Biochemist: Which surface of our target, large ribosomal subunit protein bL17, does this 91-residue minibinder cover?

The target sequence is: MRHQLRIPLLSKPADQRKALLRGLTTQLIREGRVTTTKARAKALRNEAERMISLAKDGSLASRRRAIGYIYDKKLVHSLFEKAKERYGDREGGYTRIVRTVSRKGDNAQMAIIELV

The starting binder is: GPLYRPLTDEQQKGLTILYTHVAKWATKNYDPKDASEDSLLKKIIAYEKKNPDFKKAFDDYAKKNGLSPEQKLELFRLLVRLFREDVADDQ

Structure prediction before any mutation:
């Protein structure tokens, strides 16, 4: 039997976190909202706003960068098609981070990030 | 930096789905006073057994990647560690 290599094949936790960040950013762009921790939401904000800025720019180079990050070519094309109409009047602020609405008391570690 | 052995696109999508299930669970169930690695592991394993969508996503990932029972447990541990690191990053 092969040793437990599938999960340890990512030799560094940082590589696993990078992969998760790219996947969650893709999900945020696709679905418009992601539930995660507060810290992850702040990281997602940076990446999502960078992708939206690339889409507002609209150049071939920007499109190539977005495709390299998001992995979903159709999603990138949709984002680039709509970004100027949706975000053209904004300079940043393309996402918002909201606290969870749990009634169990203080769940301050969790947040929802949404596209504006 | 360059990755040693990067996840495939498919593995990355699967990991994202699994993490999202953990995050959704946490919005209602995470207790910072009872958040050791072992405690979260037990809770997330129990959640997987009770949530059909999480179970399906976990089983699909495990099957596609040929995970042994030990490696399935390691996948749960990975999800717990990713979540705990995110919670520990409180900036």
């Amino acid at each position: 039997m092969r040793h437990q290599l599938r999960i340890p094949l990512l030799s560094k936790p940082a590589d696993q976190r990078k992969a998760l960040l790219r996947g969650l950013t893709t999900q945020l762009i696709r679905e418009g909202r992601v539930t995660t921790t507060k810290a992850r939401a702040k990281a997602l904000r940076n990446e999502a706003e960078r992708m939206i800025s690339l889409a507002k720019d609209g150049s071939l180079a920007s499109r190539r960068r977005a495709i390299g990050y998001i992995y979903d070519k159709k999603l990138v094309h949709s984002l680039f098609e709509k970004a100027k109409e949706r975000y053209g009047d904004r300079e940043g602020g393309y996402t918002r981070i909201v606290r969870t609405v749990s009634r169990k008391g203080d769940n301050a570690q969790m947040a929802i990030i949404e596209l504006v | 930096g360059p990755l040693y052995r990067p996840l495939t696109d498919e593995q990355q999508k699967g990991l994202t789905i699994l993490y999202t299930h953990v995050a959704k669970w946490a919005t209602k169930n995470y207790d910072p006073k009872d958040a050791s690695e072992d405690s979260l592991l037990k809770k997330i394993i129990a959640y997987e057994k009770k949530n059909p969508d999480f179970k399906k996503a976990f089983d699909d990932y495990a099957k596609k990647n040929g995970l042994s029972p030990e490696q399935k447990l390691e996948l749960f541990r990975l999800l717990v560690r990713l979540f705990r690191e995110d919670v520990a990053d409180d900036q």

Structural biologist: It covers the target helix bearing Ala19, Leu20, Gly23 and Leu24, along with the neighbouring strand surface around Thr37 and Met110. It also reaches the N-terminal stretch near Ile7 and two positive charges, Arg17 and Arg40. The binder mainly uses its opening loop and helices 1 and 4. All the structures and outcomes we discuss are computed, not measured.

Biochemist: Each trial is compared with the baseline, the best design so far. What does Leu75Val/Glu85Trp do?

Structural biologist: It is predicted to bind far worse. In the baseline's helix 4, Leu75 rests against target Ile7 and Glu85 forms a salt bridge with target Arg17. Valine has less reach and tryptophan has no charge, but the variant cannot be placed reliably, so the cause is uncertain.

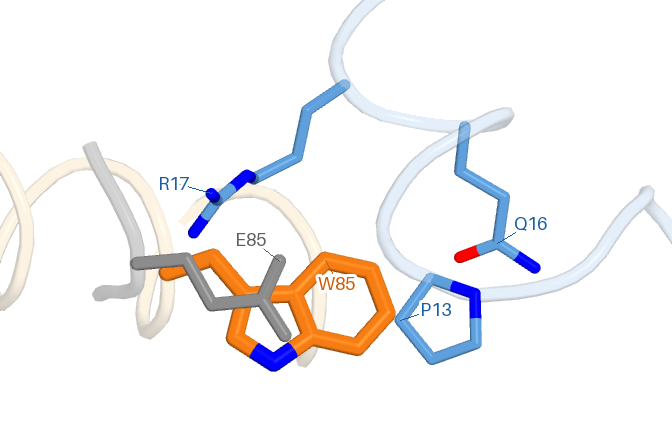
Glu85Trp near target Gln16 and Arg17, with the old side chain gray, the new one orange and target residues blue. Dashes in these pictures mark polar contacts in a single prediction; some don't hold up in repeat predictions, and the text doesn't count them.

Biochemist: How about Tyr30Asn/Gln71Arg/Glu85Asp/Asp86Ser?

Structural biologist: That probably ranks worse. The binder sits differently, with Asn30 against target Thr35 and Met110, and Arg71 against target Ile7 and Leu10. Helix 4 loses its salt bridges to target Arg17 and Arg40, though Asp85 makes a backbone hydrogen bond with the latter. Those losses may outweigh the new packing.

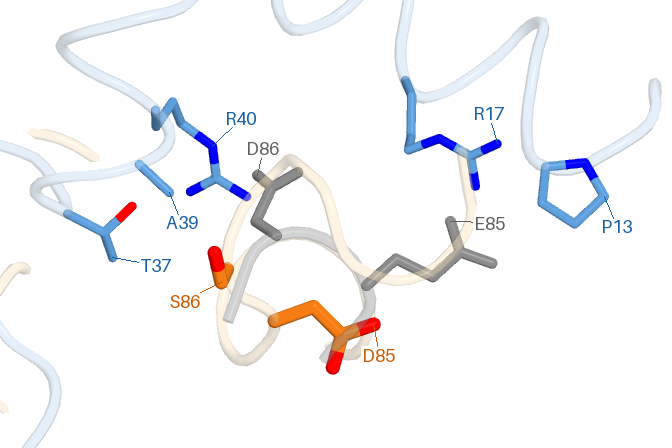
Asp86Ser and Glu85Asp near target Arg17, Thr37 and Arg40.

Biochemist: And Leu3Tyr/Leu82Tyr?

Structural biologist: Predicted affinity is about the same. In the opening loop, Tyr3 reaches target Ile7, where leucine had no lasting partner. In helix 4, position 82 trades packing against target Arg17 and Leu20 for a hydrogen bond and packing with Gln16.

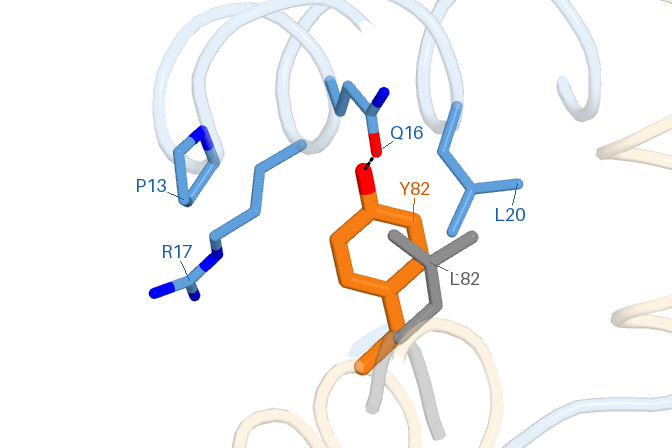
Leu82Tyr beside target Gln16, Arg17 and Leu20.

Biochemist: What happens with Tyr19Val/Ala23Glu/Asn29Tyr/Glu74Asn?

Structural biologist: It ranks worse. In the baseline's helix 1, Tyr19 covers target Leu20 and Leu24 and hydrogen-bonds to Thr36, while the other three residues make little or no contact. The variant has no dependable placement. Valine may leave the leucines uncovered, or glutamate may fit poorly beside the target strand.

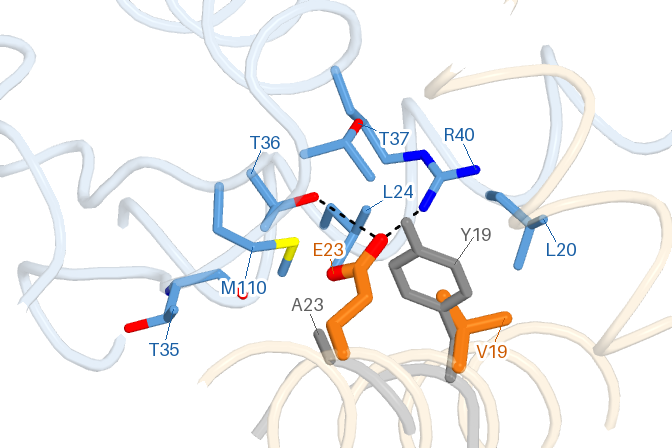
Ala23Glu and Tyr19Val near target Leu20, Leu24, Thr36 and Met110.

Biochemist: What about Leu15Asp/Leu67Gln?

Structural biologist: Predicted affinity falls sharply. Binder Leu15 only grazes target Leu20, as loop residue Leu67 does target Arg6, and the new arrangement is uncertain. Such light contacts explain little, although a charge near the target's hydrophobic patch could be costly.

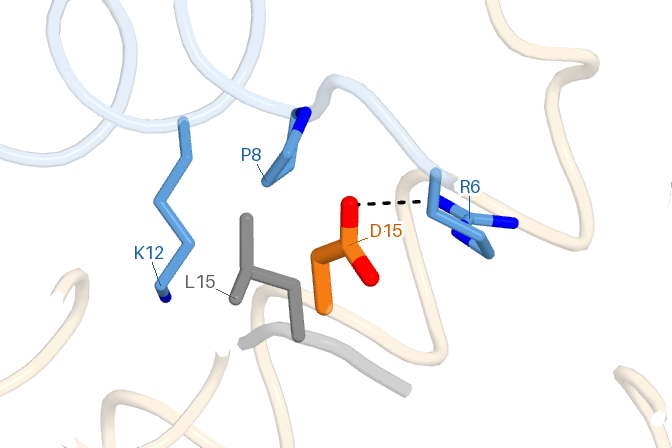
Leu15Asp, with the old binder laid onto the new pose, and target Arg6, Pro8 and Lys12.

Biochemist: And Pro6Glu/Tyr19Leu?

Structural biologist: This ranks far worse. Binder Pro6, in the opening loop, has no steady partner, whereas Tyr19 lies across target Leu20 and Leu24. No trustworthy complex emerges. Leucine keeps the hydrophobicity but lacks the ring and hydroxyl, which may matter, though losing proline could contribute.

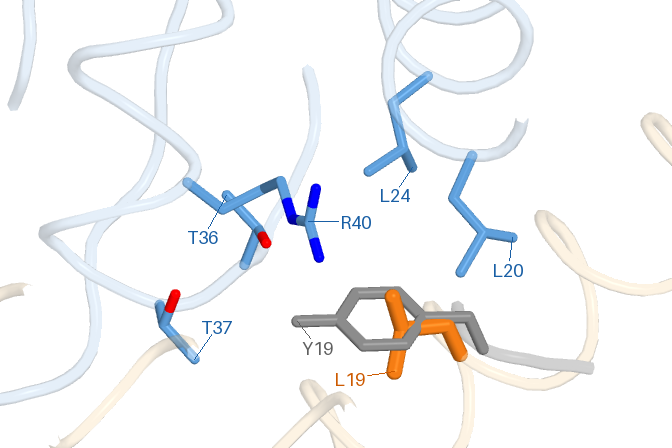
Tyr19Leu beside target Leu20, Leu24 and Thr36.

Biochemist: How does Gln12Glu/Ala23Ser fare?

Structural biologist: It ranks about level with the baseline. In helix 1, Glu12 keeps glutamine's packing against target Ala19 and Tyr71, adding a salt bridge to Arg22 and a hydrogen bond to Tyr71. Binder Ser23, like alanine, only brushes the strands. Losses elsewhere, including binder Ala26's backbone hydrogen bond to target Asn107, may offset the gains.

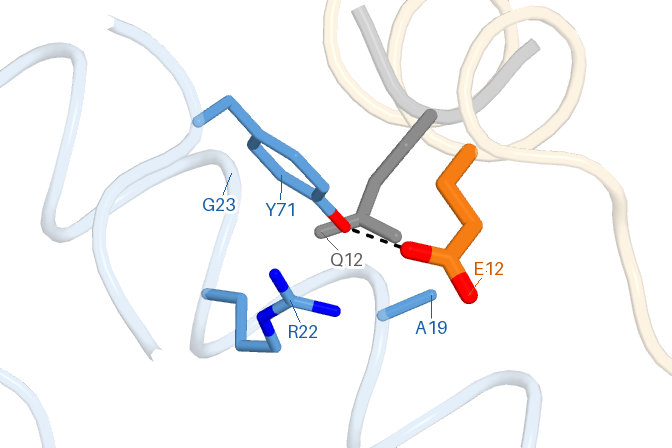
Gln12Glu near target Ala19, Arg22 and Tyr71.

Biochemist: What of Leu3Asn/Tyr4Leu/Glu74Tyr/Leu75Ala?

Structural biologist: Predicted binding hardly changes. The binder shifts, and its residue 4 moves from target Ser11 to Asp15 and Lys18. Binder Asn3 and Tyr74 make only glancing contact. Ala75 loses leucine's contact with target Ile7, suggesting that this contact is dispensable here.

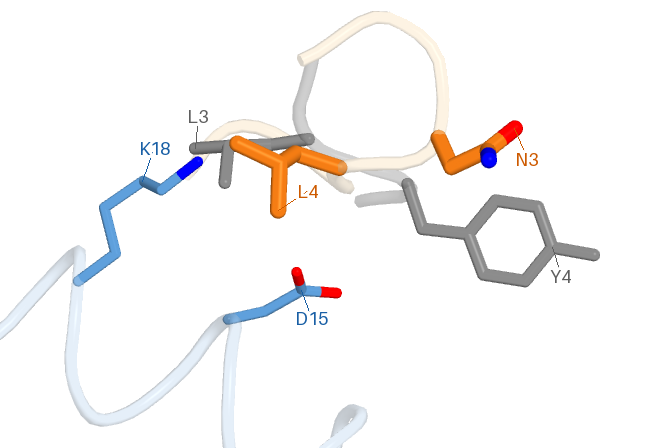
Tyr4Leu and Leu3Asn near target Asp15 and Lys18, with the old binder laid onto the new pose.

Biochemist: And Thr27Met/Asp86Gln?

Structural biologist: It is predicted to bind about as well. In helix 1, the longer Met27 adds target Thr35 and Ile112 to its contacts but loses a backbone hydrogen bond to Asn107. Binder Gln86 replaces the salt bridge to target Arg40 with hydrogen bonds to Thr36, Thr37 and Arg40, so a neutral polar group seems workable there.

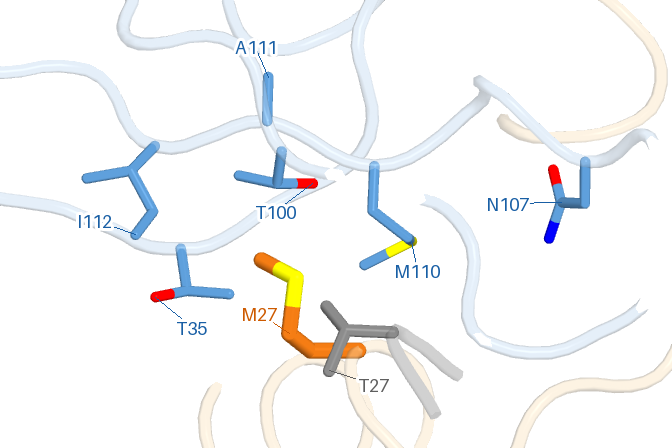
Thr27Met among target Thr35, Thr100, Met110 and Ile112.

Biochemist: What does Gln12Glu/Glu85Phe give?

Structural biologist: The ranking is essentially unchanged. Binder Glu12 again pairs with target Arg22, while Phe85 lies against target Arg17 in place of the salt bridge. The two could cancel, or each could matter little.

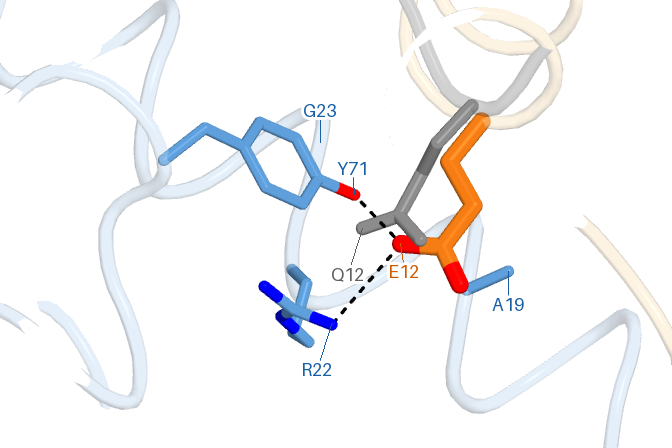
Gln12Glu with target Ala19, Arg22, Gly23 and Tyr71.

Biochemist: How about Leu7Met/Leu67Gln?

Structural biologist: It is predicted to bind far better and becomes the baseline. In the opening loop, Leu7 lay against target Leu10 and Ala19, whereas Met7 meets Gln16. Binder Gln67 gives up a faint contact with target Arg6. Flexible, unbranched methionine may fit more comfortably, but these contacts hardly explain so large a gain, and neither mutation is tested alone.

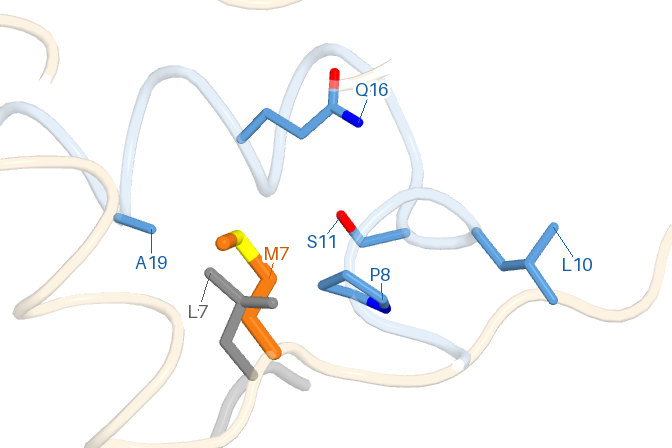
Leu7Met near target Leu10, Gln16 and Ala19.

Biochemist: And Tyr4Asp/Lys64Glu/Gln71Glu/Phe83Leu?

Structural biologist: Predicted affinity falls steeply. The binder shifts, and its Glu71 gains a salt bridge to target Arg6, while position 64 stays out of contact. However, Tyr4's packing against target Ser11 and Lys12 largely disappears, as does Phe83's against target Thr37 and Met110. Losing those aromatic surfaces may cost more than the charge pair returns.

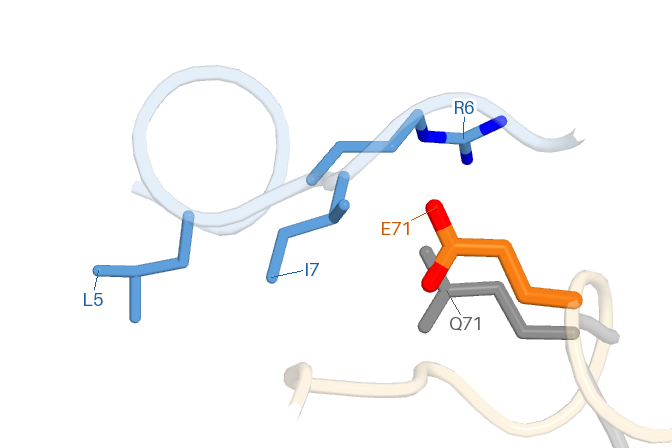
Gln71Glu beside target Leu5, Arg6 and Ile7.

Biochemist: What happens with Thr16Asn/Tyr19Met/Pro32His/Asp86Trp?

Structural biologist: It ranks far worse. In the baseline, Thr16 and Tyr19 cover target Leu20, Gly23 and Leu24, Pro32 touches target Asp106, and Asp86 pairs with target Arg40. The variant finds no convincing position, perhaps because several contact regions change at once.

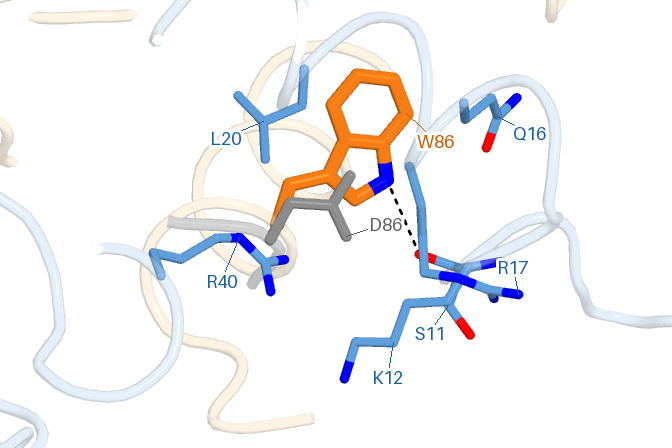
Asp86Trp, with the old binder laid onto the new pose, and target Arg17, Leu20 and Arg40.

Biochemist: And Tyr30Leu/Gly66Met/Asp86Tyr/Asp90Met?

Structural biologist: That is also predicted to bind far worse. Binder loop residues Tyr30 and Gly66 had little or no contact, but Asp86 paired with target Arg40 and Asp90 lay against target Lys38 and Ala39. The new contacts cannot be trusted. Bulky, uncharged side chains plausibly suit this basic patch less than aspartates do.

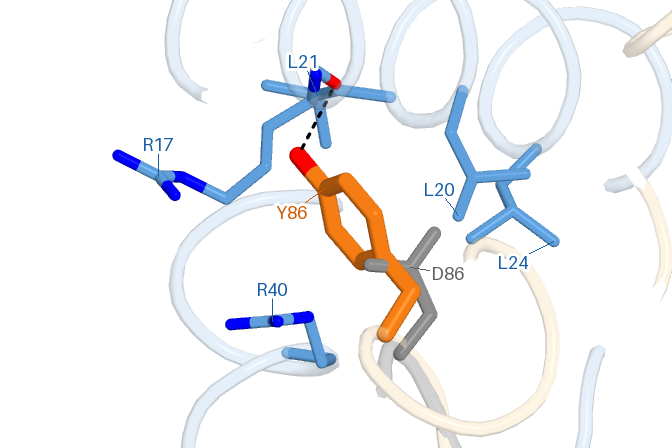
Asp86Tyr, with the old binder laid onto the new pose, and target Arg17, Leu24 and Arg40.

Biochemist: What about Met7His/Pro32Tyr?

Structural biologist: Predicted affinity falls a long way. The binder shifts, and His7 meets target Ser11 where methionine met Gln16. Binder Tyr32 skims target Gln109, losing proline's contact with Asp106. Either a polar ring at position 7 or a loop loosened by losing proline could be responsible.

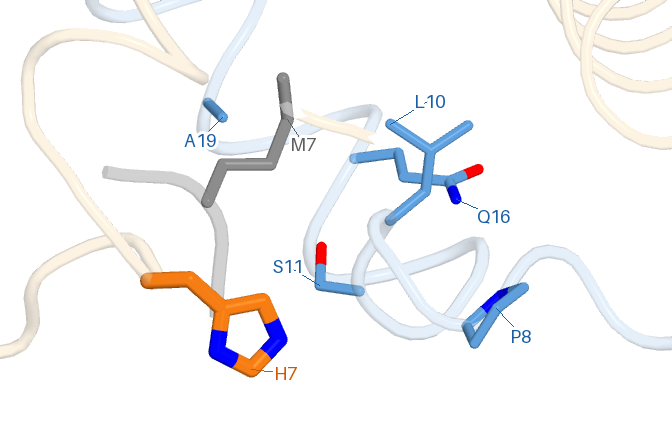
Met7His near target Ser11, Gln16 and Ala19.

Biochemist: How does Leu3Gln/Asp9Pro/Gln67Leu/Asp89Ala fare?

Structural biologist: It ranks slightly better, and all four mutations carry forward. Binder Pro9 keeps aspartate's contact with target Tyr71, and the restored Leu67 now meets target Ile7. Binder position 3 still has no steady partner, and 89 remains marginal. The hydrophobic contact may help, as may proline's rigidity near the start of helix 1.

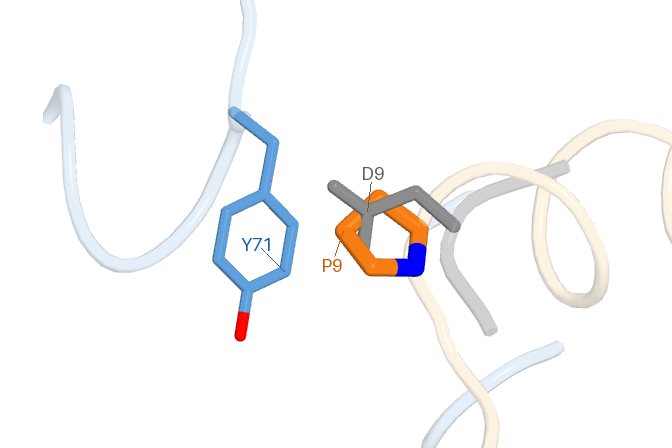
Asp9Pro beside target Tyr71.

Biochemist: And Thr16Ala/Tyr61Phe?

Structural biologist: Predicted affinity rises, making this the baseline. Binder Ala16 faces target Gly23 and Leu24 as threonine did, while position 61, in helix 3, moves from target Pro8 to Leu9. Binder Leu15 and Ala23 gain packing against target Leu20 and Thr35, respectively. Alanine may let the helices nestle closer, and phenylalanine suits a leucine neighbour, but their effects cannot be separated.

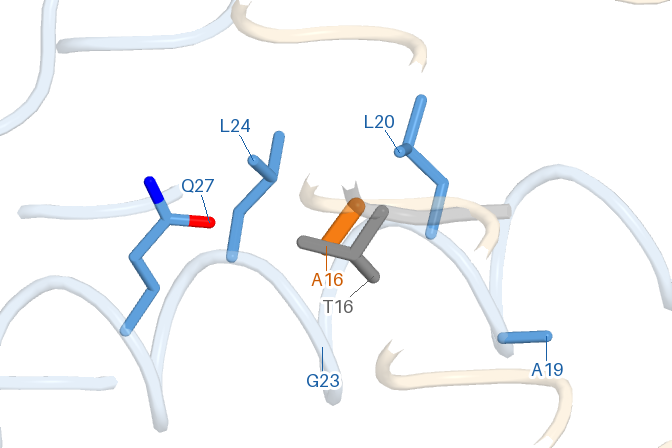
Thr16Ala facing target Leu20, Gly23 and Leu24.

Biochemist: What does Tyr19Leu/Val87Asp do?

Structural biologist: It is predicted to bind far worse. The binder adopts another pose, with Leu19 against target Ala19 and Leu20 instead of Leu20 and Leu24. In helix 4, position 87 leaves target Gln109 for Arg17 and a salt bridge with Arg40. Every variant lacking binder Tyr19 has lost ground, suggesting that it helps seat the binder, though other mutations always accompany its replacement.

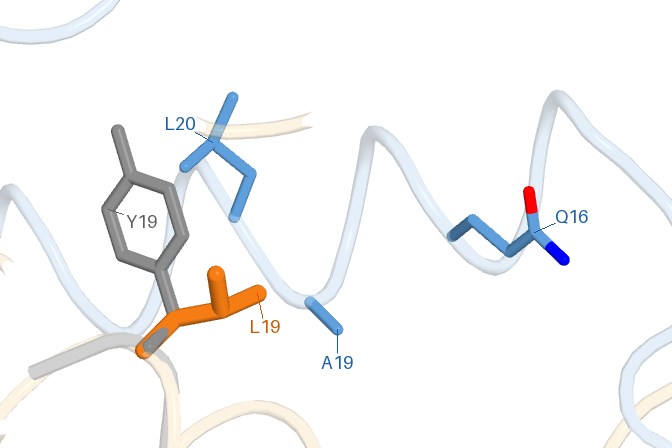
Tyr19Leu near target Gln16, Ala19 and Leu20, with the old binder laid onto the new pose.

Biochemist: And Asn65Tyr/Leu75Trp?

Structural biologist: It ranks about the same, so the baseline stays. Both binder positions had only light contact. Now Tyr65, in helix 3, lies against target Arg6 and Ile7, with a backbone hydrogen bond to Arg6, and Trp75 covers target Ile7 and Leu9. Binder Ala26 loses its hydrogen bond to target Asn107 and Gln71 its packing against target Ile7, perhaps cancelling the benefit.

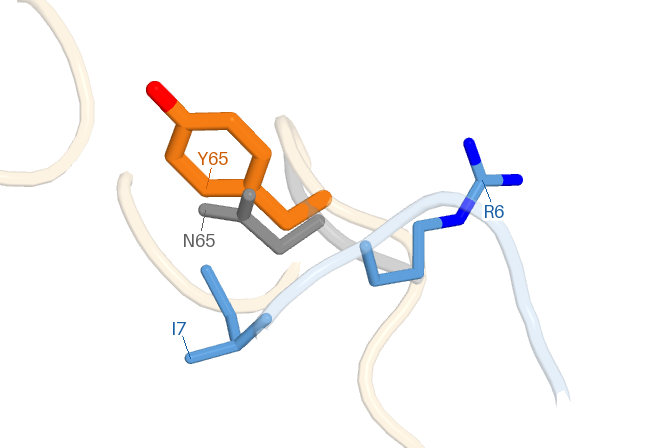
Asn65Tyr beside target Arg6 and Ile7.

Biochemist: Which design ranks best overall?

Structural biologist: The one carrying Leu3Gln/Leu7Met/Asp9Pro/Thr16Ala/Tyr61Phe/Asp89Ala, with position 67 back at leucine. It is predicted to bind far better than the start, and its interface is modelled with confidence.

Its sequence is: GPQYRPMTPEQQKGLAILYTHVAKWATKNYDPKDASEDSLLKKIIAYEKKNPDFKKAFDDFAKKNGLSPEQKLELFRLLVRLFREDVAADQ

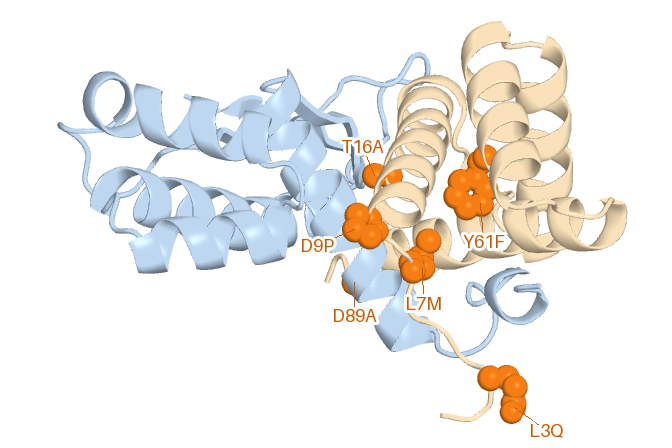
The final complex, with the target pale blue, the binder pale orange and side chains that differ from the start as orange spheres.

Biochemist: So what does this target want from a binder?

Structural biologist: The predictions favor a close, mostly hydrophobic fit over target Leu20, Gly23 and Leu24, supplied by binder Tyr19, Leu15, Leu82 and a small Ala16. Along the target's N-terminal stretch, they favor nonpolar side chains: binder Met7 and Phe61 against target Leu9, and Leu67 against target Ile7. Across the strands, the best design keeps aromatic Phe83 against target Thr37 and Met110. Beside target Arg40, binder position 86 appears to need a hydrogen-bonding side chain with enough reach, such as aspartate or glutamine.

Because the mutations come in groups, these preferences are inferences. The predictions argue against replacing binder Tyr19, charging position 15, shrinking Phe83, or putting histidine at 7 or a large aromatic at 86. Extra salt bridges or bulk at the rim are not enough to ensure a rise in predicted affinity, so preserving the central packing comes first.